The starting design was a 70-residue minibinder directed at a tRNA-intron lyase from Lamiales, an enzyme of the kind that cuts introns out of precursor tRNAs.

Target: MAPRWKGKAAEAKAFAEPMSKIVSRLRSSLTESNSQGLLSGCSVLLAAGPEQTELFNHACFGRPVITSEKDKQWFQLSLEESLYLCSVMKCIKIVGENKCVKDEEQLWHYMTSKRAGFPILFKAYSHLRMKNWVVRAGSQYGVDFVAYRHHPALVH

Starting binder: LKALREFLRSLGFEVRVVKIENPDDVVVDAGGAVFFPLDDFDVDDEELDEELENVSEDELNFYVFALRLR

The binder's fourth strand ran alongside the target's D144 to A147, paired through backbone hydrogen bonds from F65, L67 and L69. Binder residues L1, L4, F7, L8, L11 and F13, in and around the first helix, covered a largely nonpolar target surface stretching from I120 to W133. The binder's third strand and the loop after it lay against the target's Q140, Y141 and Y148.

All the structures and binding outcomes here were estimated by computation, and none was measured. We will compare each mutant with the reference, meaning the best design up to that point, beginning with the starting design.

## R68K

R68K made no appreciable difference to predicted binding. On the binder's fourth strand, lysine rested against the target's V143 just as arginine had. Both offer a long aliphatic stem with a positive tip, which probably made them interchangeable. The starting design remained the reference.

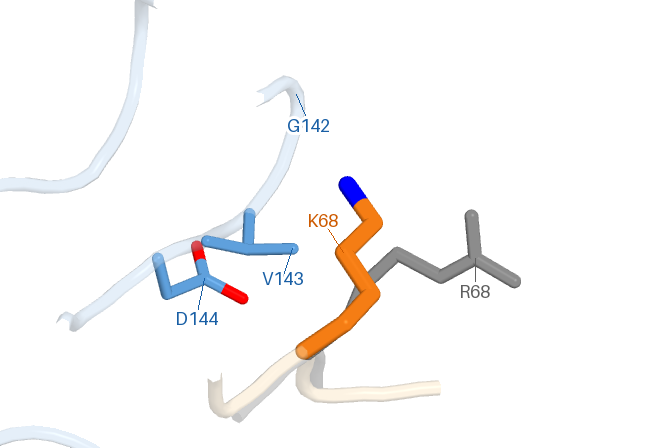
R68K near the target's G142, V143 and D144, with the old side chain in gray, the new one in orange and target residues in blue. These views use one predicted model apiece and draw its polar contacts as dashes; the text follows the consensus of the predictions, so the two can differ.

## L1Y/D29N/V34F

L1Y/D29N/V34F brought a large predicted loss and was dropped. Binder Y1 still met the target's W133, but neutral N29 gave up the aspartate's salt bridge to target R63. On the third strand, F34 stayed against the target's Y148 and P152 while losing its backbone hydrogen bond to Y141. Either missing polar contact could have contributed.

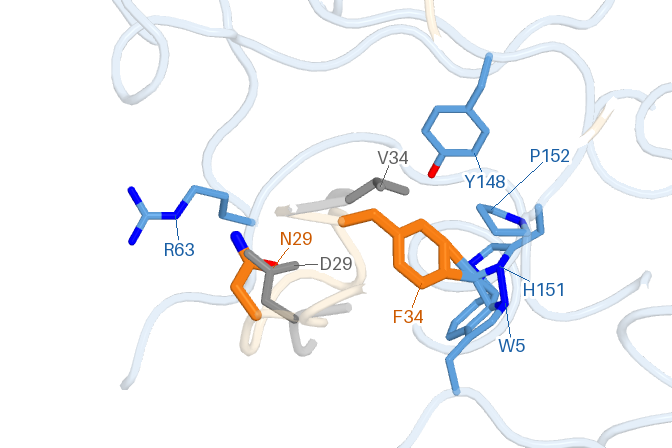
V34F and D29N with the target's W5, R63, Y148, H151 and P152.

## P23I/G31D/N61P

With P23I/G31D/N61P came a predicted gain, and this mutant became the reference. In a binder loop, P23 had only grazed the target's H156, whereas I23 nestled against H151 and L154. D31 lost glycine's backbone hydrogen bond to target R136 and brushed R63, while P61 gave up asparagine's hydrogen bond to target H150.

The binder also resettled, bringing its F62 against the target's Y148 and H151 and its V34 backbone into a hydrogen bond with Q140. Better nonpolar packing may have outweighed the lost bonds, though no single mutation could be credited.

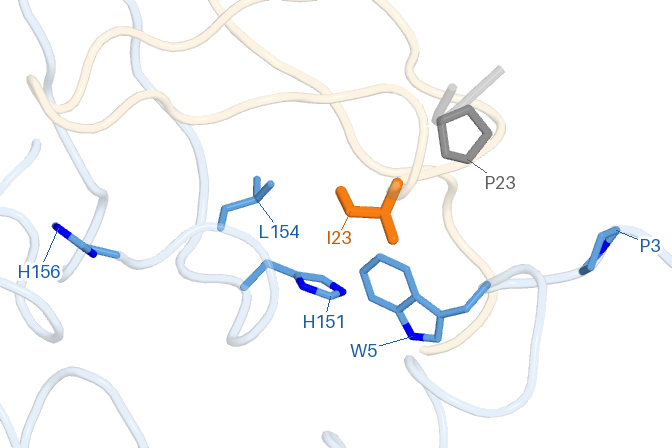
P23I among the target's P3, W5, H151, L154 and H156.

## F36I/F62I/L69Q

Predicted binding held level for F36I/F62I/L69Q, so the reference stood. Binder I36 kept the backbone hydrogen bond to target Y141 but moved its side chain from Y141 and V146 to Y148. I62 retained only H151 from the target patch that phenylalanine had covered. Q69 kept the backbone bond to target D144 and contact with L121, losing G117 and I120. The contacts did not explain why this thinner packing was tolerated.

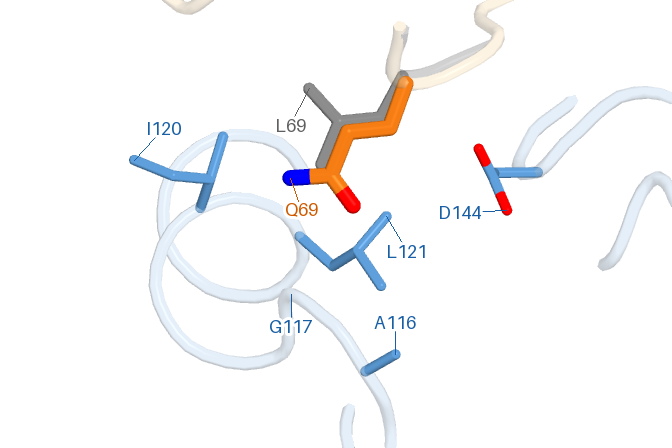
L69Q beside the target's A116, G117, I120, L121 and D144.

## E6R/I23P/V26I

E6R/I23P/V26I was predicted to leave the complex about as stable as before, and was not kept. Binder position 6, in the first helix, made no lasting contact with either charge. The restored P23 touched the target's H151 and A9 instead of H151 and L154, while I26 covered L154 as valine had. Isoleucine at 23 therefore seemed dispensable, at least in this combination.

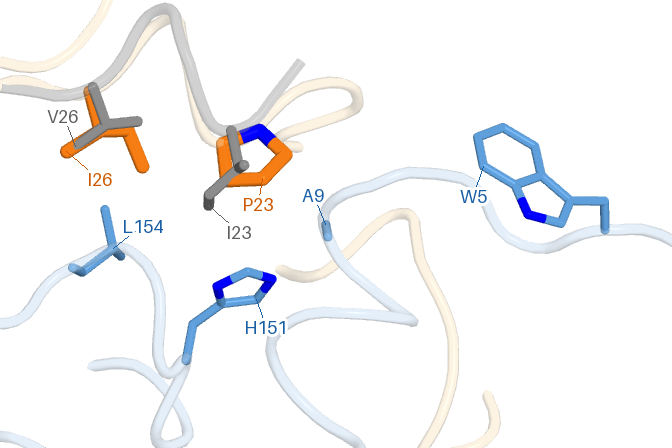
I23P and V26I with the target's W5, A9, H151 and L154.

## L4Y

L4Y was predicted to destabilize the complex and was set aside. In the binder's first helix, leucine had fitted against the target's L128 and W133. Tyrosine left L128, reached H127 and K131, and added a hydrogen bond to W133. Farther away, binder I23 lost its packing and G32 its bond to target R136. The larger ring may have disturbed the overall fit by more than a new hydrogen bond could repay.

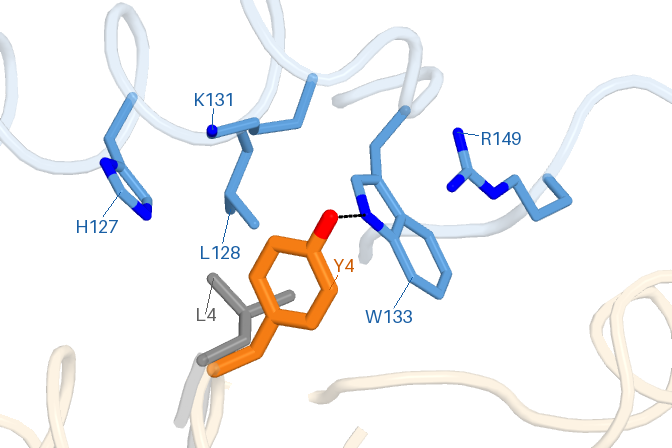
L4Y among the target's H127, L128, K131, W133 and R149.

## F36A/F62D/L69Q

For F36A/F62D/L69Q the result was a predicted loss, and the reference stayed. Binder A36 no longer held the target, even through its backbone. D62 left the target's Y148, R149, H151 and L154 for a salt bridge with K13. Q69 still bonded to target D144 and lay against I120 and L121. Since L69Q had been tolerated alongside isoleucines at 36 and 62, the likelier cause was the removal of hydrophobic bulk from one or both loop positions.

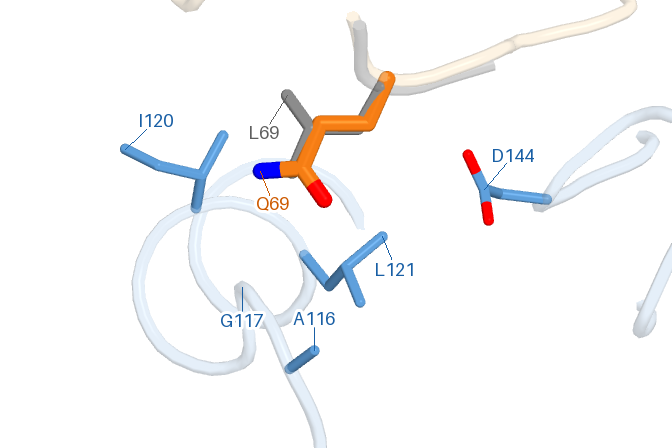
L69Q with the target's A116, G117, I120, L121 and D144.

## L69M

L69M gave neither a predicted gain nor a loss, and leucine was retained. At the end of the binder's fourth strand, methionine preserved the contacts with the target's G117, I120 and L121 and the backbone bond to D144. A flexible nonpolar chain of similar size apparently filled the same space.

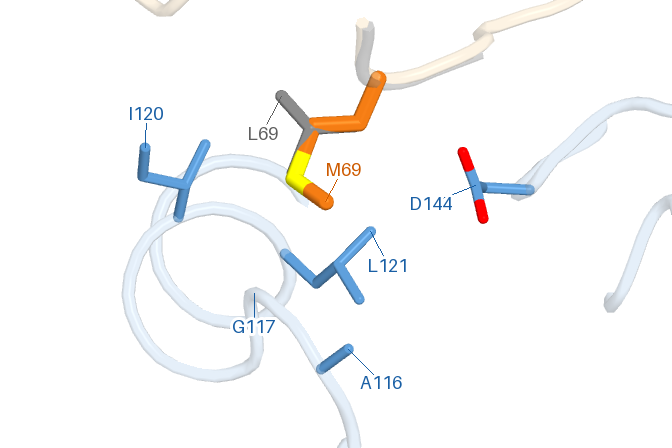
L69M next to the target's A116, G117, I120, L121 and D144.

## V28W/Y63L/L67Y

V28W/Y63L/L67Y was predicted to destabilize the complex severely and was discarded. Binder L67 had lain against the target's F145, with backbone bonds to D144 and F145. Tyrosine lost all of this and touched V143 instead. W28 moved from the target's L154 to Q140, while L63 met V146 and Y148, in a region tyrosine had only skimmed. The binder shifted, and its I23 and V26 also left L154. The bulky replacements may have pried apart the strand pairing and the loop contacts.

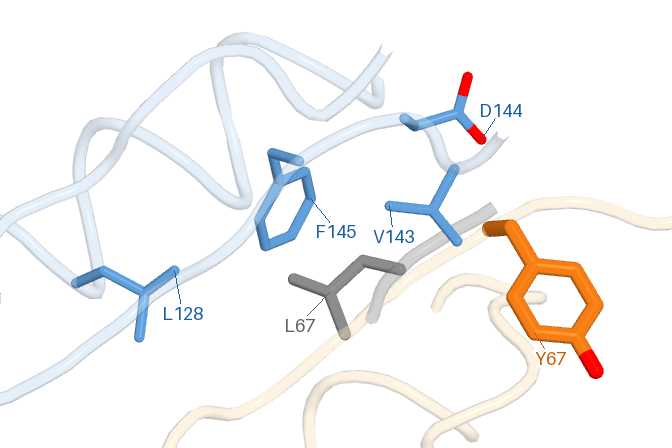
L67Y with the target's L128, V143, D144 and F145.

## A66L

A66L was predicted to stabilize the complex, and it joined P23I/G31D/N61P in the new reference. On the fourth strand, alanine had reached only the target's V143, but leucine spanned V143 and V146. Binder F36 ceded its contact with V146, while F13 gained target F145, F65 settled against A147, and D31 formed a salt bridge with R63. This mutation came alone, so the credit was clear. Leucine probably filled spare room over the two valines and helped seat the paired strands.

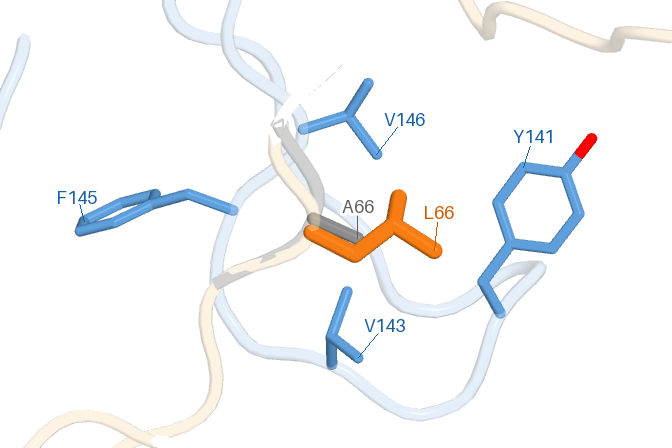
A66L beside the target's Y141, V143, F145 and V146.

## L60V

A predicted loss followed L60V, which was not carried forward. Leucine in this binder loop had no persistent target contact, and valine gained one with R149. Yet binder F13 lost target F145, V34 lost its bond to Q140, and F62 lost Y148. Valine branches close to the backbone, so it may have reshaped the loop at the expense of contacts elsewhere.

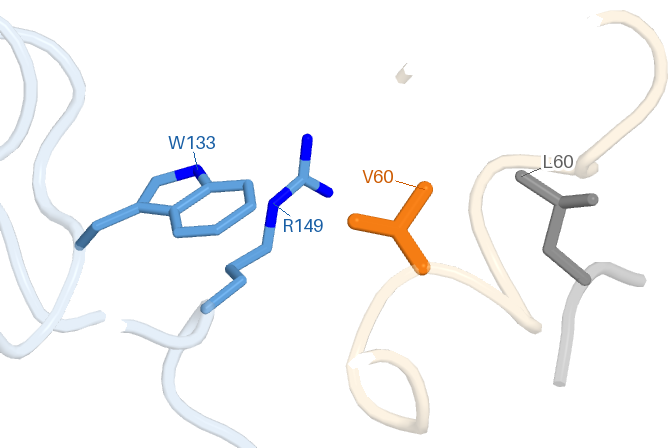
L60V near the target's W133 and R149, with the old binder laid onto the new pose.

## I23P/F35R/E57D

I23P/F35R/E57D also produced a predicted loss, leaving the reference in place. Binder P23 turned from the target's H151 and L154 to W5. F35 had rested against target Q140, whereas R35 only brushed Q140 and Y141. Position 57 remained at the fringe of target R149 with either acid. The binder's D31 salt bridge disappeared too. Proline had been tolerated earlier, which made F35R a plausible suspect, but the reference had changed since then.

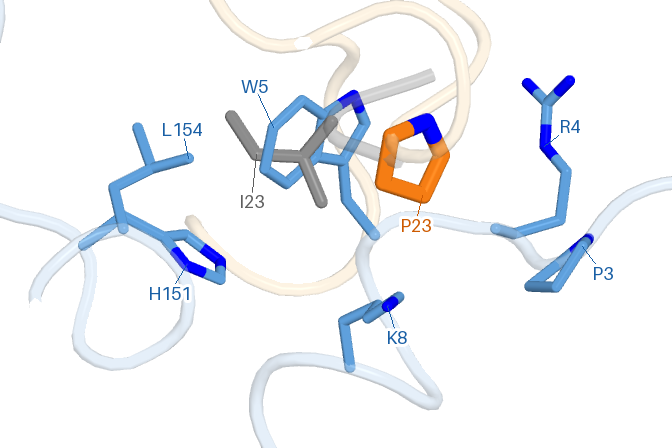
I23P with the target's P3, R4, W5, K8, H151 and L154.

## L8F/V26P/D29A

The complex was predicted to be less stable with L8F/V26P/D29A, and these mutations were dropped. Binder F8 extended beyond the target's A124 to H127 and L128, but the binder moved, and its L4, L11 and F13 lost L128, A124 and F145, respectively. P26 let go of target L154, and A29 lost a faint contact with H156. Crowding under the helix and a stiffened loop were both possible causes.

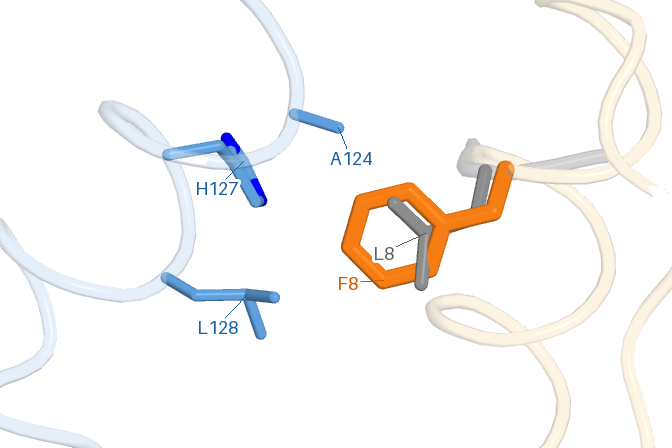
L8F against the target's A124, H127 and L128.

## R68K with L66 present

R68K, now next to leucine 66, left predicted binding essentially unchanged. Lysine again reproduced arginine's contact with the target's V143, suggesting that the guanidinium group was not needed. The reference kept arginine.

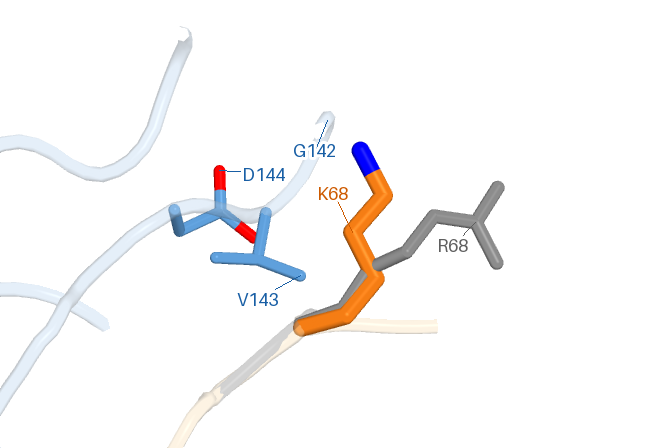
R68K beside the target's G142, V143 and D144.

## A30L/G32W/L67V

A30L/G32W/L67V registered a predicted loss and went no further. Binder L30 exchanged a backbone bond to target H156 for contact with Y141, and W32 lost glycine's backbone bond to R136. V67 preserved the strand pairing but no longer rested on target F145. The binder shifted, losing the D31 salt bridge as well. The tight region around 30 to 32 may have had no room for large side chains, although the shorter valine could also have mattered.

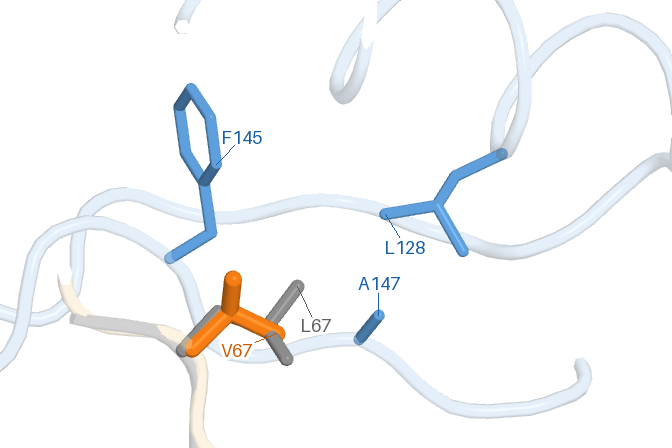
L67V near the target's L128, F145 and A147.

## I23V

I23V was neutral for predicted binding, and isoleucine stayed. Valine in this binder loop still reached the target's H151 and L154, so the extra carbon of isoleucine seemed to add little.

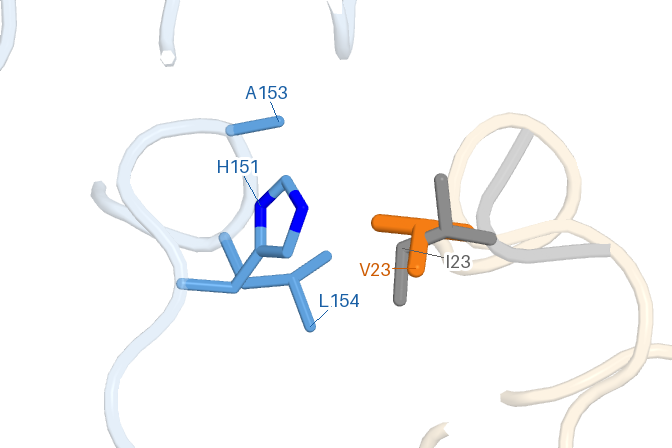
I23V with the target's H151, A153 and L154.

## F65Y

Predicted stability was much the same after F65Y, and the reference was unchanged. On the binder's fourth strand, tyrosine kept the ring contacts with the target's W133 and A147, along with the backbone bond to A147. The added hydroxyl appeared to fit without finding a target partner.

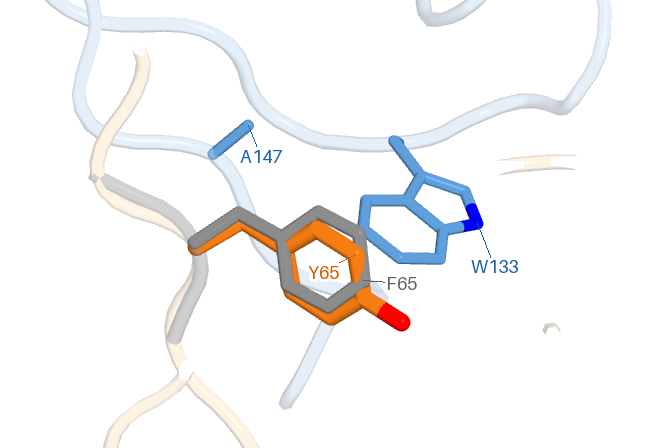
F65Y beside the target's W133 and A147.

## L4I/D24N/L67A

L4I/D24N/L67A was predicted to destabilize the complex and was not adopted. Binder I4 kept the target's W133 but traded L128 for K131, much as tyrosine had. N24 lost a marginal contact with target W5. A67 kept its backbone bonds and still touched target F145, though with a much smaller side chain. Binder G32 and F62 also lost contacts. Poorer filling at 4 or 67 was a reasonable explanation, but the two were not separated.

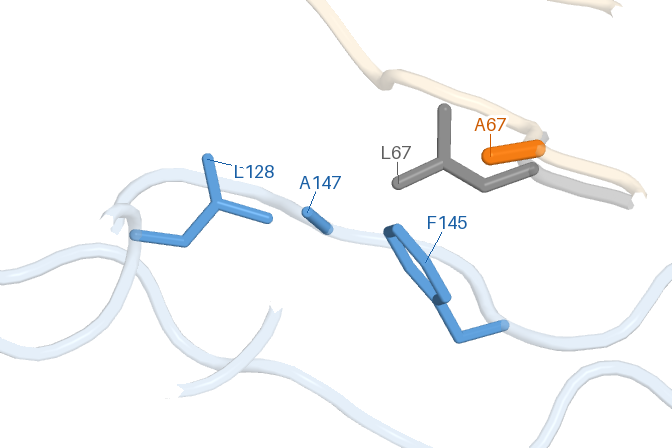
L67A with the target's L128, F145 and A147.

## What the predictions favored

The best design overall carried P23I/G31D/N61P/A66L. It showed a predicted gain over the start, with a confidently modelled interface.

Final binder: LKALREFLRSLGFEVRVVKIENIDDVVVDADGAVFFPLDDFDVDDEELDEELENVSEDELPFYVFLLRLR

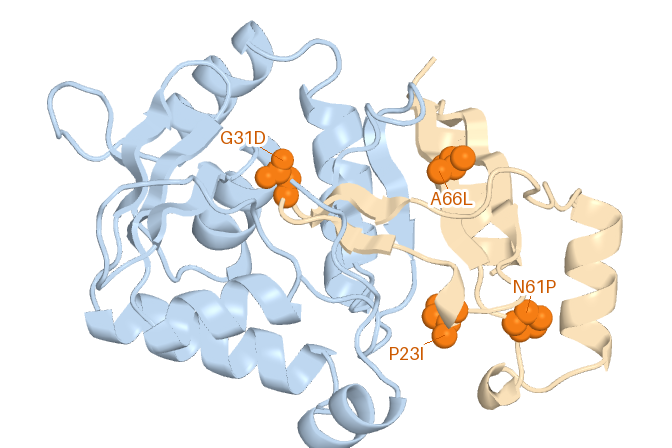
The whole final complex, with the target in pale blue, the binder in pale orange and side chains that differ from the start as orange spheres.

At the center, the predictions favored a binder strand paired with the target's D144 to A147. It carried an aromatic ring at 65 against W133, leucine rather than alanine at 66 over V143 and V146, and leucine at 67 against F145. Every mutant replacing L67 gave a predicted loss, though always alongside other mutations. Position 68 accepted arginine or lysine, and 69 accepted leucine or methionine.

On the target's helical face, the predictions favored the existing nonpolar set of binder L4, F7, L8, L11 and F13, especially leucine at 4 against L128 and W133. Around the target's Y141, Y148, H151 and L154, they favored sizeable hydrophobic residues at binder 36 and 62, with compact nonpolar ones at 23, 26 and 28. The best design also kept F35 on target Q140, the unassuming L60, and small residues at 30 and 32 that bonded through their backbones, flanking an aspartate paired with target R63.

The changes to avoid, by these predictions, were extra bulk under the helix or beside the backbone bonds, and small or charged replacements for the loop phenylalanines, though most of that evidence came from combined mutations. The clearest predicted gain from one mutation came from filling nonpolar space while leaving the strand pairing intact.